Q: What is the target?

A: It is holo-[acyl-carrier-protein] synthase from Actinomycetes, possibly just one domain of the protein. The binder is a nanobody.

Q: These are the starting sequences, with the nanobody numbered sequentially along its chain.

Target: MTRLGVDVLGVDELSALLNRPWFRRFVYAEEEIATAADFGPTRAQEFLAGRFAGKEAVIKVLRLGVRAGVTPAQIAILRDPDGFPSVRLRGGAALRAAQLNIGAVHLSLAHKGNLVVAVAVATDAAEL

Starting nanobody: EVQLVESGGGLVQAGGSLRLSCVASGITKPPLMEAWYRQPPGNERDWVATIIRAWVRYADSVKGRFTVSRDNAKNTLYLQMNSLEPEDTATYYCWDHDNNIWGQGTLVTVSS

Backbone model:
Amino acid sequence: MTRLGVDVLGVDELSALLNRPWFRRFVYAEEEIATAADFGPTRAQEFLAGRFAGKEAVIKVLRLGVRAGVTPAQIAILRDPDGFPSVRLRGGAALRAAQLNIGAVHLSLAHKGNLVVAVAVATDAAEL
Amino acid sequence: EVQLVESGGGLVQAGGSLRLSCVASGITKPPLMEAWYRQPPGNERDWVATIIRAWVRYADSVKGRFTVSRDNAKNTLYLQMNSLEPEDTATYYCWDHDNNIWGQGTLVTVSS
Repeated sequence: MTRLGVDVLGVDELSALLNRPWFRRFVYAEEEIATAADFGPTRAQEFLAGRFAGKEAVIKVLRLGVRAGVTPAQIAILRDPDGFPSVRLRGGAALRAAQLNIGAVHLSLAHKGNLVVAVAVATDAAEL
Repeated sequence: EVQLVESGGGLVQAGGSLRLSCVASGITKPPLMEAWYRQPPGNERDWVATIIRAWVRYADSVKGRFTVSRDNAKNTLYLQMNSLEPEDTATYYCWDHDNNIWGQGTLVTVSS
């Protein structure tokens, strides 16, 4: 079964929240914050907004509505060796993926001006 | 002008449930961030829960008992409260972060 999720976000929508430590701790994995810390302010904002949009797209693939026990930080969007987004599910997000028999979640991000678009695609775990 | 109106408060026995509503008018798009706060009698206003797009964060005291949801078509934010305890007695407020607007509040009284 193929599953899709899409999200569109204005980078400026997050500008005030990205300055709040509670928001960063709730939304982002430590690896994402560490990566952003190497950027200047504008690039960091675009990077973190892109990761937020990615998490929004992934939650649609996981068919998670608003629910307790799953946080955006559990959907870690890391970088592979070539610098492309690589989704790592943790905690409650990983459990939900297992419940749905999801093998992998793939993510693509695009930026244009103030907009970021995230597309997530999931495929089933391999059959034995 | 953005206005928020809470409703659904009332008297309920401990262990019971209530659903609060916060209806927004005068908005052109859903806010990025909204929250529920409560003010117990004679005390400061306490944070209950925050909703950011699809994500909800809860105060430890309400996790597992309270659920936030949103109906964008009705511009309505909900707080479903289950397993109510007398300590949940308070005036409950919704807050629109983007417009920095508060509702007038709805009173919840939980009797033992």

What does the site look like?

A: It is largely helical. The target offers a hydrophobic surface that includes Leu17, Trp22, Phe23, Phe26, Phe52, Ile59 and Pro72, with charged residues such as Asp7, Glu13, Arg20 and Glu56 around it. The starting nanobody meets it mostly through CDR2, plus two CDR1 residues. All structures and outcomes here come from computation, with each predicted complex judged at its interface, and none is measured.

Q: What happens with Ile52Val, Ala54Ser and Arg57Phe, all in CDR2?

A: Predicted affinity is lower than for the starting design. Ser54 trades alanine's packing on target Ile59 for hydrogen bonds to target Glu56. However, Val52 and Phe57 both lose target Trp22, picking up target Phe52 and Pro72 respectively. That loss may outweigh the new bonds, though the three effects cannot be separated here.

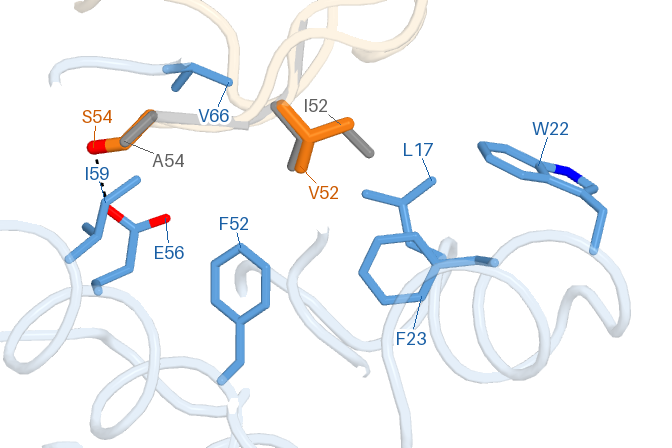
Ile52Val and Ala54Ser near target Trp22, Phe23, Phe52 and Glu56, with old side chains gray, new ones orange and target residues blue. These views use one predicted model apiece and draw its polar contacts as dashes; only those that persist from model to model count as bonds in the text.

Q: And Arg57Phe alone?

A: This variant also has lower predicted affinity than the start. Arg57 lies against target Trp22 and Phe26, whereas phenylalanine touches target Phe26 and Pro72, and binder Trp55 loses its own contact with Phe26. Arginine's long chain and flat, charged tip probably suit the two aromatic rings better.

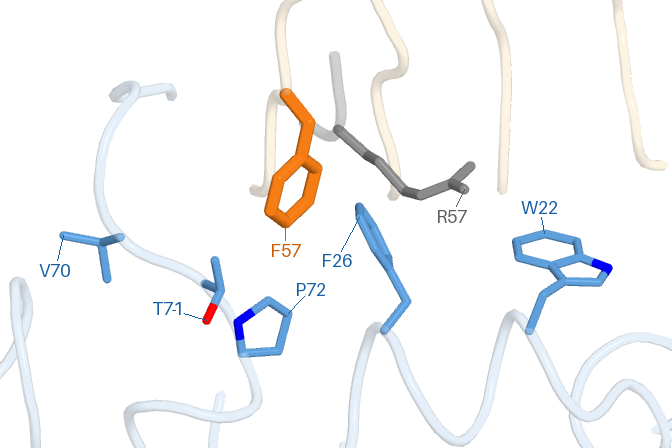
Arg57Phe with target Trp22, Phe26 and Pro72.

Q: What about Leu32Arg in CDR1, with Ile52Leu and Ala54Leu?

A: Predicted affinity falls below that of the start. Arg32 gains a salt bridge to target Glu13 but gives up leucine's contact with target Leu17. Leu52 exchanges target Trp22 for Phe52, and Leu54 extends from target Ile59 to Lys60. The gains apparently do not repay the lost hydrophobic packing.

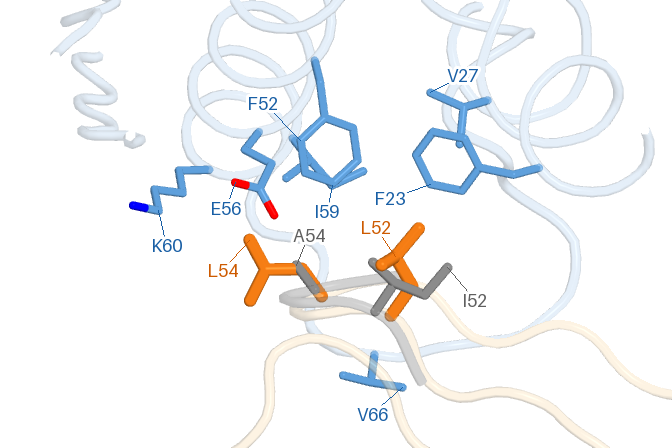
Ile52Leu and Ala54Leu with target Phe23, Phe52, Ile59 and Lys60.

Q: How do Ala54Phe, Trp55Ile and, in CDR3, His97Arg fare?

A: They give lower predicted affinity than the start. Trp55 fills a broad pocket and hydrogen-bonds to target Glu56. Isoleucine loses that bond along with target Lys55, Val70, Thr71 and Ile75, so it may underfill the space. Phe54 lies against target Glu56 and Lys60 instead of Ile59, while Arg97 only grazes target Ala16.

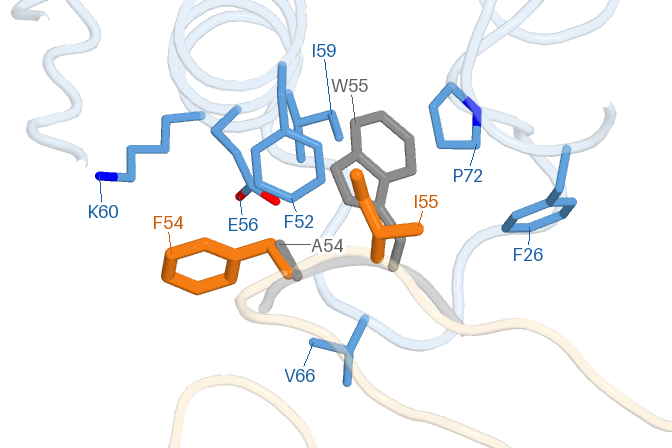
Trp55Ile and Ala54Phe with target Phe26, Phe52, Glu56, Ile59 and Lys60.

Q: What comes of Leu32Asn, Arg57Leu and Tyr58Arg?

A: Again predicted affinity is lower than at the start. Asn32 loses target Leu17 and hardly reaches Glu13, Leu57 leaves target Trp22 and Phe26 for Thr71 and Pro72, and Arg58 loses tyrosine's contact with target Ala68. The whole nanobody shifts, bringing its Trp47 and Thr50 onto target Trp22, so blame is hard to assign.

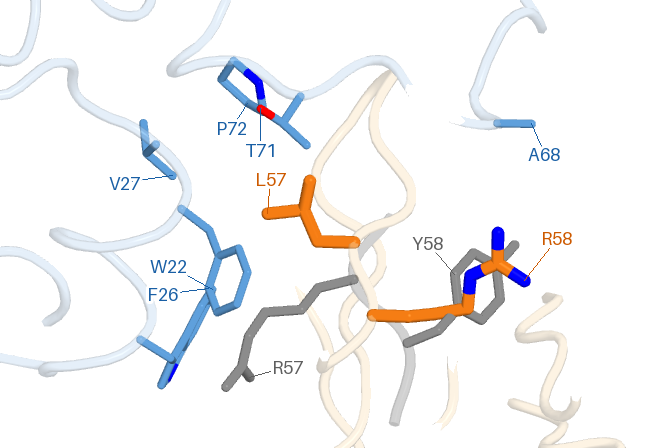
Arg57Leu and Tyr58Arg with target Trp22, Phe26, Ala68, Thr71 and Pro72.

Q: What does His97Asp do by itself?

A: Predicted affinity is higher, and this variant becomes the running best. Histidine only brushes target Leu17 and Arg20, while aspartate forms a salt bridge with Arg20. The likely benefit is that a nearly idle CDR3 position now supplies a complementary charge.

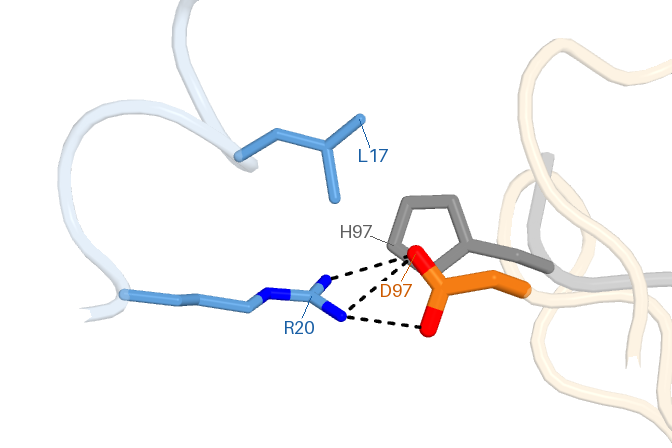
His97Asp with target Leu17 and Arg20.

Q: With Asp97 carried forward, what about Ile52Leu, Arg57Lys and Tyr58Trp?

A: Against the running best, predicted affinity is lower. Both Leu52 and Lys57 lose target Trp22, and Trp58 finds no lasting contact where tyrosine touches target Ala68. Lysine retains the positive charge and the contact with target Phe26, which hints that arginine's shape matters too.

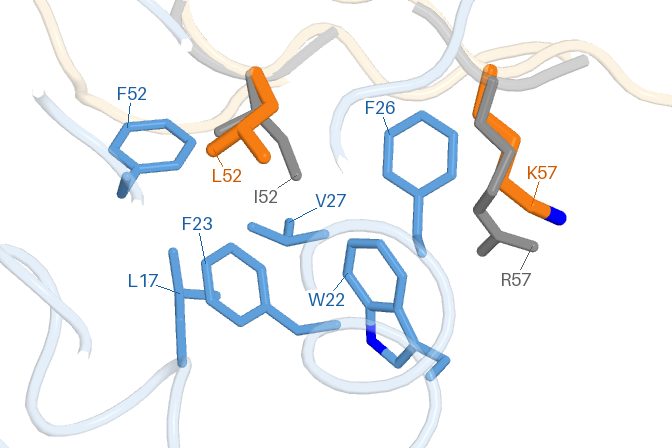
Ile52Leu and Arg57Lys with target Trp22, Phe23, Phe26 and Phe52.

Q: And Trp55Phe, Arg57Gln and Tyr58Phe?

A: The combination has lower predicted affinity than the running best. Phe55 stays in the pocket but loses target Phe26, Phe52 and Val70 and the hydrogen bond to Glu56. Gln57 holds target Phe26 without Trp22, and Phe58 still touches target Ala68. Either set of losses could be responsible.

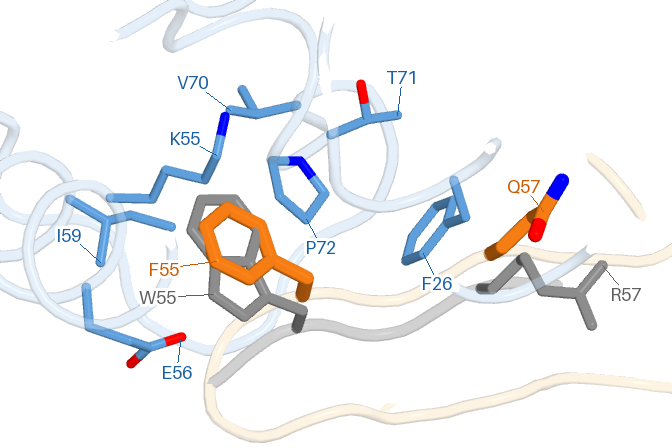
Trp55Phe and Arg57Gln with target Phe26, Lys55, Glu56, Ile59 and Pro72.

Q: What is the effect of Arg53Tyr, Ala54Glu and Asp97Thr?

A: Predicted affinity is far lower. In the running best, CDR2's Arg53 forms salt bridges with target Asp7, Glu13 and Glu56 and hydrogen-bonds to the backbone of target Val8. Tyrosine offers packing and a hydrogen bond to Glu13, but no charge. Glu54 puts a negative charge beside target Glu56, and Thr97 loses the bridge to target Arg20. All three plausibly worsen the electrostatic match.

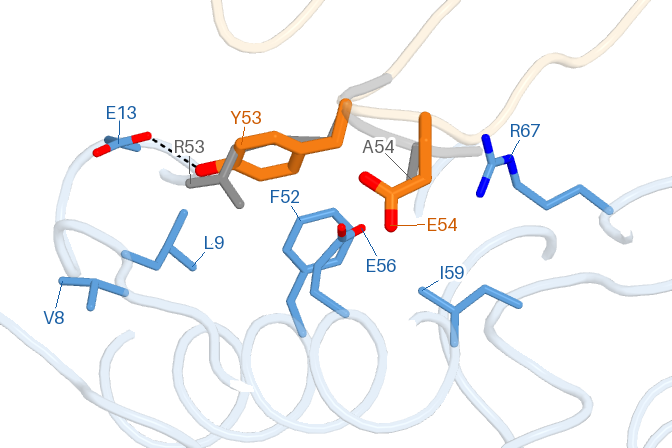
Arg53Tyr and Ala54Glu with target Val8, Glu13, Phe52 and Glu56.

Q: How about Met33Leu in CDR1, with Ala54Ser and Val56Thr?

A: These bring higher predicted affinity, and all three join the running best. Leu33 keeps methionine's contacts with target Leu17 and Trp22, and Thr56 keeps valine's with target Val66. Alanine at 54 only skims the target in the preceding design, whereas serine hydrogen-bonds to target Glu56 and rests on Ile59. That is the clearest new interaction, although no variant tests it alone.

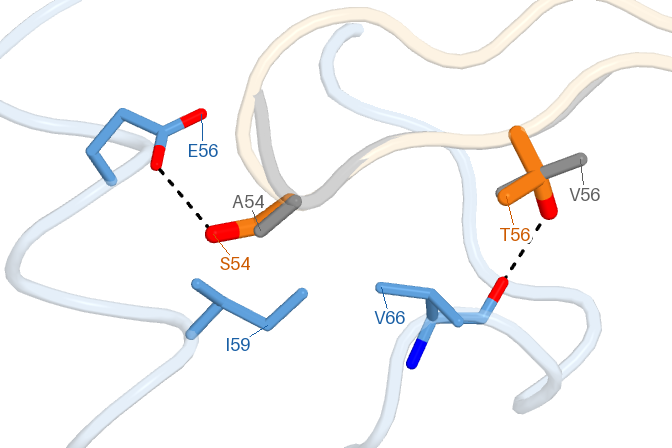
Ala54Ser and Val56Thr with target Glu56, Ile59 and Val66.

Q: From there, what do Leu33Phe, Arg53Ser and Arg57Asp do?

A: They leave predicted affinity far lower than the running best. Ser53 hydrogen-bonds to target Glu56 but loses the salt bridges to target Asp7 and Glu13 and the bond to Val8. Asp57 loses target Trp22, while Phe33 keeps the same partners as leucine. Removing both arginines is the likeliest cause.

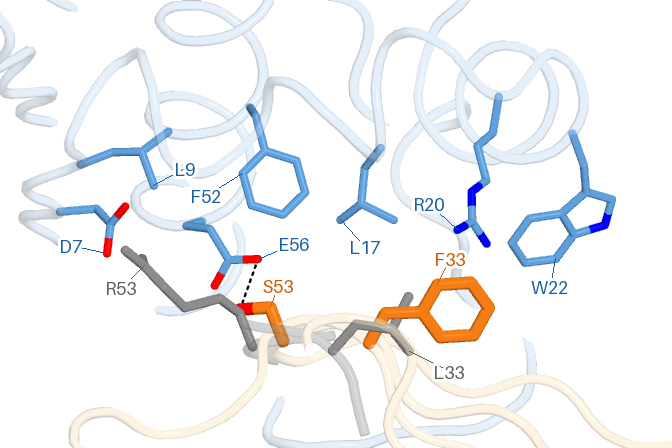
Arg53Ser and Leu33Phe with target Asp7, Leu17, Trp22, Phe52 and Glu56.

Q: What about the single replacement Leu32Ile?

A: Predicted affinity is about the same, so the running best keeps leucine. Isoleucine still touches target Glu13 and Leu17, though it misses Leu14, and binder Trp55 loses target Phe52. The position seems to tolerate some variation in hydrophobic shape.

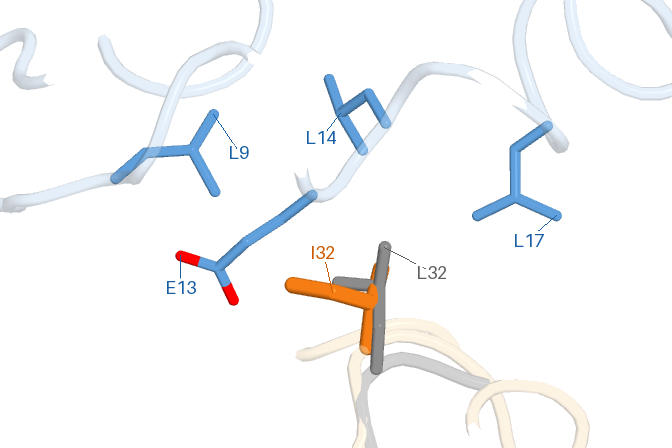
Leu32Ile with target Glu13, Leu14 and Leu17.

Q: And Asp97Tyr?

A: Lower predicted affinity follows. Tyrosine lies against target Ala16 and Leu17 but gives up the salt bridge to target Arg20. Together with His97Asp, this suggests that the charge pair is worth more here than extra packing.

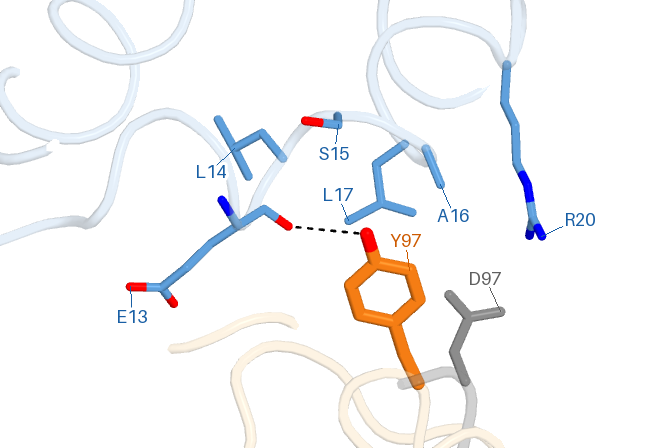
Asp97Tyr with target Ala16, Leu17 and Arg20.

Q: What happens with Ile51Asp, Ser54Phe and Arg57Ile in CDR2?

A: Predicted affinity drops far below the running best. Asp51 loses a faint contact with target Val66, Phe54 replaces serine's hydrogen bond with packing on target Glu56 and Lys60, and Ile57 loses target Trp22. Binder Trp55 also loses target Phe26, Val70 and its bond to Glu56, so the loop as a whole may sit less well.

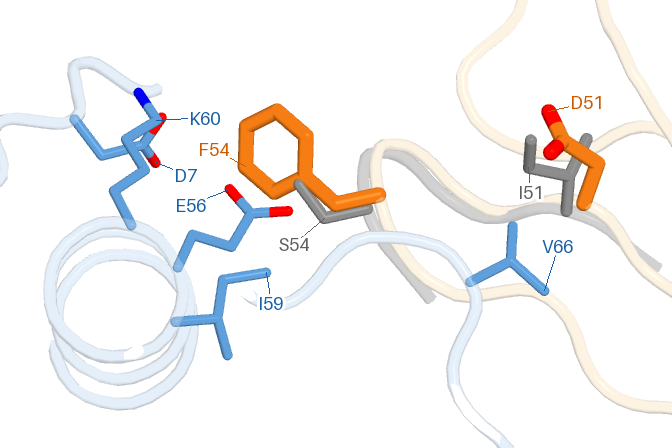
Ser54Phe and Ile51Asp with target Glu56, Ile59, Lys60 and Val66.

Q: How do Leu32Met, Trp55Phe and, in CDR3, Asn100Lys fare?

A: Predicted affinity is higher, making this the new running best. Met32 keeps target Glu13, Leu14 and Leu17. Phe55 loses target Phe52, Val70 and the hydrogen bond to Glu56 but retains most of the pocket, including Phe26, and binder Ser54 gains a backbone hydrogen bond to target Glu56. Lys100 sits near the like charge of target Arg20, where asparagine has no lasting contact.

The contacts do not clearly explain the gain. They do show phenylalanine fitting at 55, which raises suspicion about Arg57Gln in the earlier variant containing Trp55Phe.

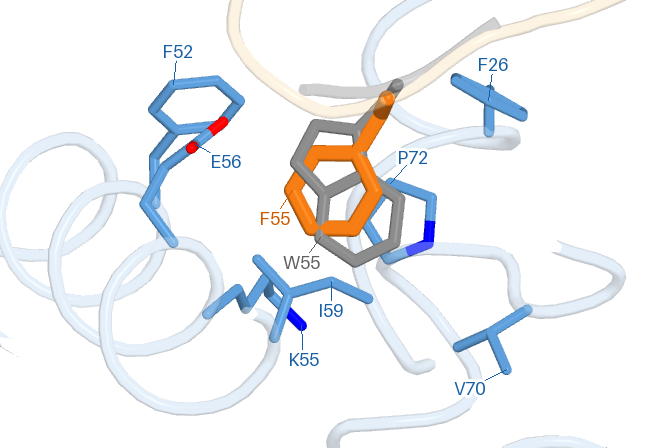
Trp55Phe with target Phe26, Phe52, Lys55, Glu56, Ile59 and Pro72.

Q: What does Lys100Glu do on that background?

A: Predicted affinity is essentially unchanged, and lysine stays. Glutamate removes the like-charge pairing with target Arg20 but forms no lasting contact of its own. Charge at this position appears to matter little.

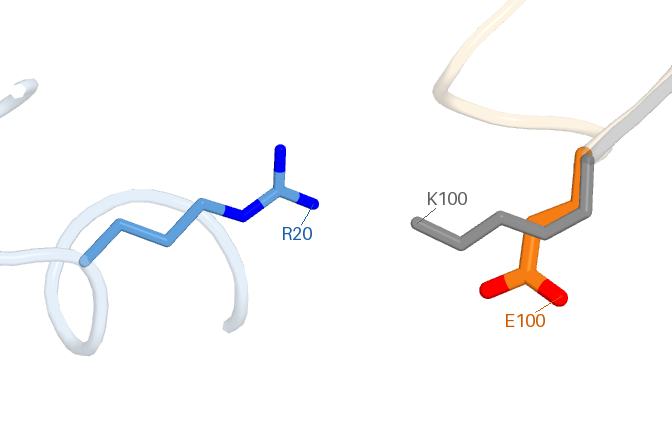
Lys100Glu with target Arg20.

Q: And Ile52Thr?

A: The result is lower predicted affinity than the running best. Isoleucine spans target Trp22, Phe23 and Phe52, while the smaller, more polar threonine reaches only the two phenylalanines. Valine and leucine also miss Trp22, so isoleucine's combination of length and branching seems to fit this aromatic cluster.

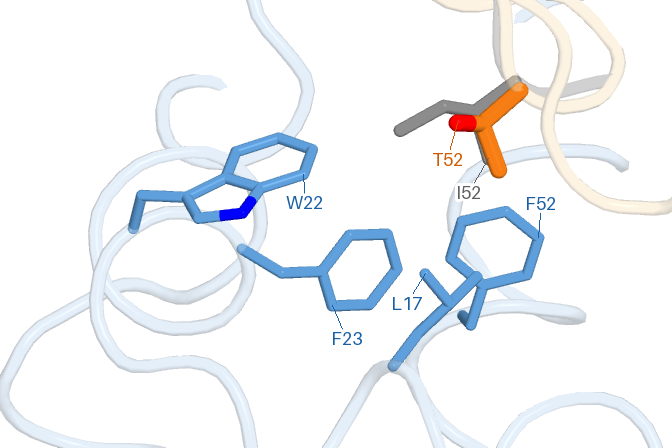
Ile52Thr with target Trp22, Phe23 and Phe52.

Q: What about Leu33Val, Arg53Asn and Ser54Arg?

A: For this variant, predicted affinity is far lower. Val33 loses target Trp22, and Asn53 loses target Asp7, Val8 and Phe52. Arg54 makes a salt bridge with target Glu56 but also approaches the positive charge of target Lys60. An arginine one position along apparently cannot make up for these losses.

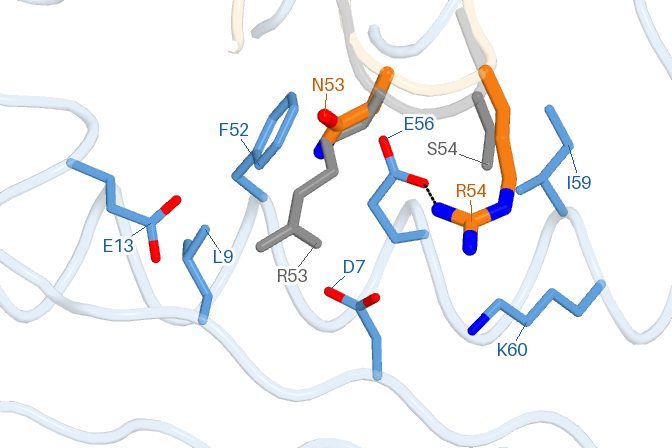
Ser54Arg and Arg53Asn with target Asp7, Phe52, Glu56 and Lys60.

Q: What comes of Arg53Leu, Ser54His and Phe55Pro?

A: Predicted affinity is far lower than the running best. The complex cannot be modelled with confidence, so no new contacts can be described. The replacements remove the side chains that engage target Asp7, Glu56 and the hydrophobic pocket, and proline may also distort the loop.

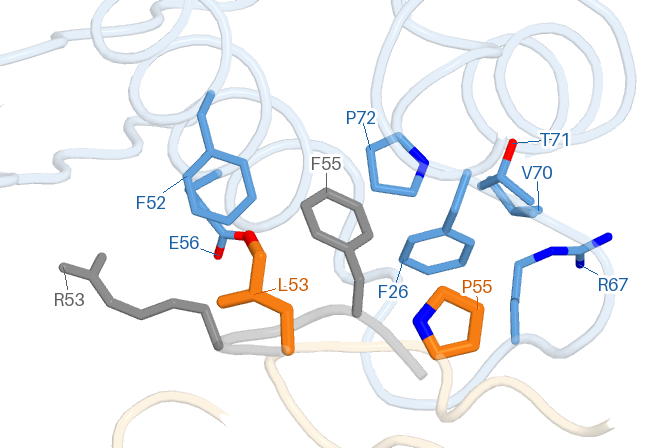
Arg53Leu and Phe55Pro with target Phe26, Phe52, Glu56 and Pro72.

Q: Which design is best overall?

A: It is the one carrying Leu32Met, Met33Leu, Ala54Ser, Trp55Phe, Val56Thr, His97Asp and Asn100Lys. Its predicted affinity is far higher than that of the start, and its interface is modelled with confidence.

Final nanobody: EVQLVESGGGLVQAGGSLRLSCVASGITKPPMLEAWYRQPPGNERDWVATIIRSFTRYADSVKGRFTVSRDNAKNTLYLQMNSLEPEDTATYYCWDDDNKIWGQGTLVTVSS

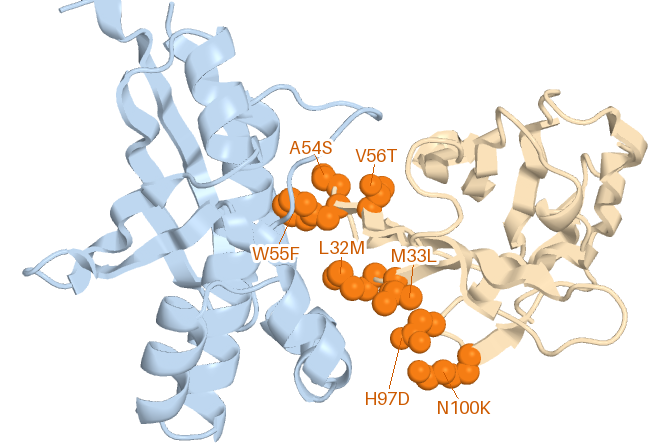
The whole final complex, with the target pale blue, the binder pale orange and side chains that differ from the start as orange spheres.

Q: What does this target want from a binder?

A: The predictions favor an interface carried by CDR2. They favor isoleucine at 52 against target Trp22, Phe23 and Phe52, and arginine at 53 reaching target Asp7 and the Val8 backbone. Position 54 suits a small hydrogen-bonding residue such as serine beside target Glu56. Position 55 suits an aromatic ring, phenylalanine or tryptophan, in the pocket around target Ile59 and Pro72, and 57 suits arginine across target Trp22 and Phe26. The evidence for 52 and 57 includes single replacements, while that for 53 to 55 comes only from combinations.

Outside CDR2, the predictions favor hydrophobic residues at 32 and 33 covering target Leu17 and Trp22, and aspartate at 97 paired with target Arg20. Position 100 accepts either charge. They disfavor losing contact with target Trp22, removing the charges at 53 or 97, placing bulky or acidic residues at 54, and giving up the aromatic ring at 55.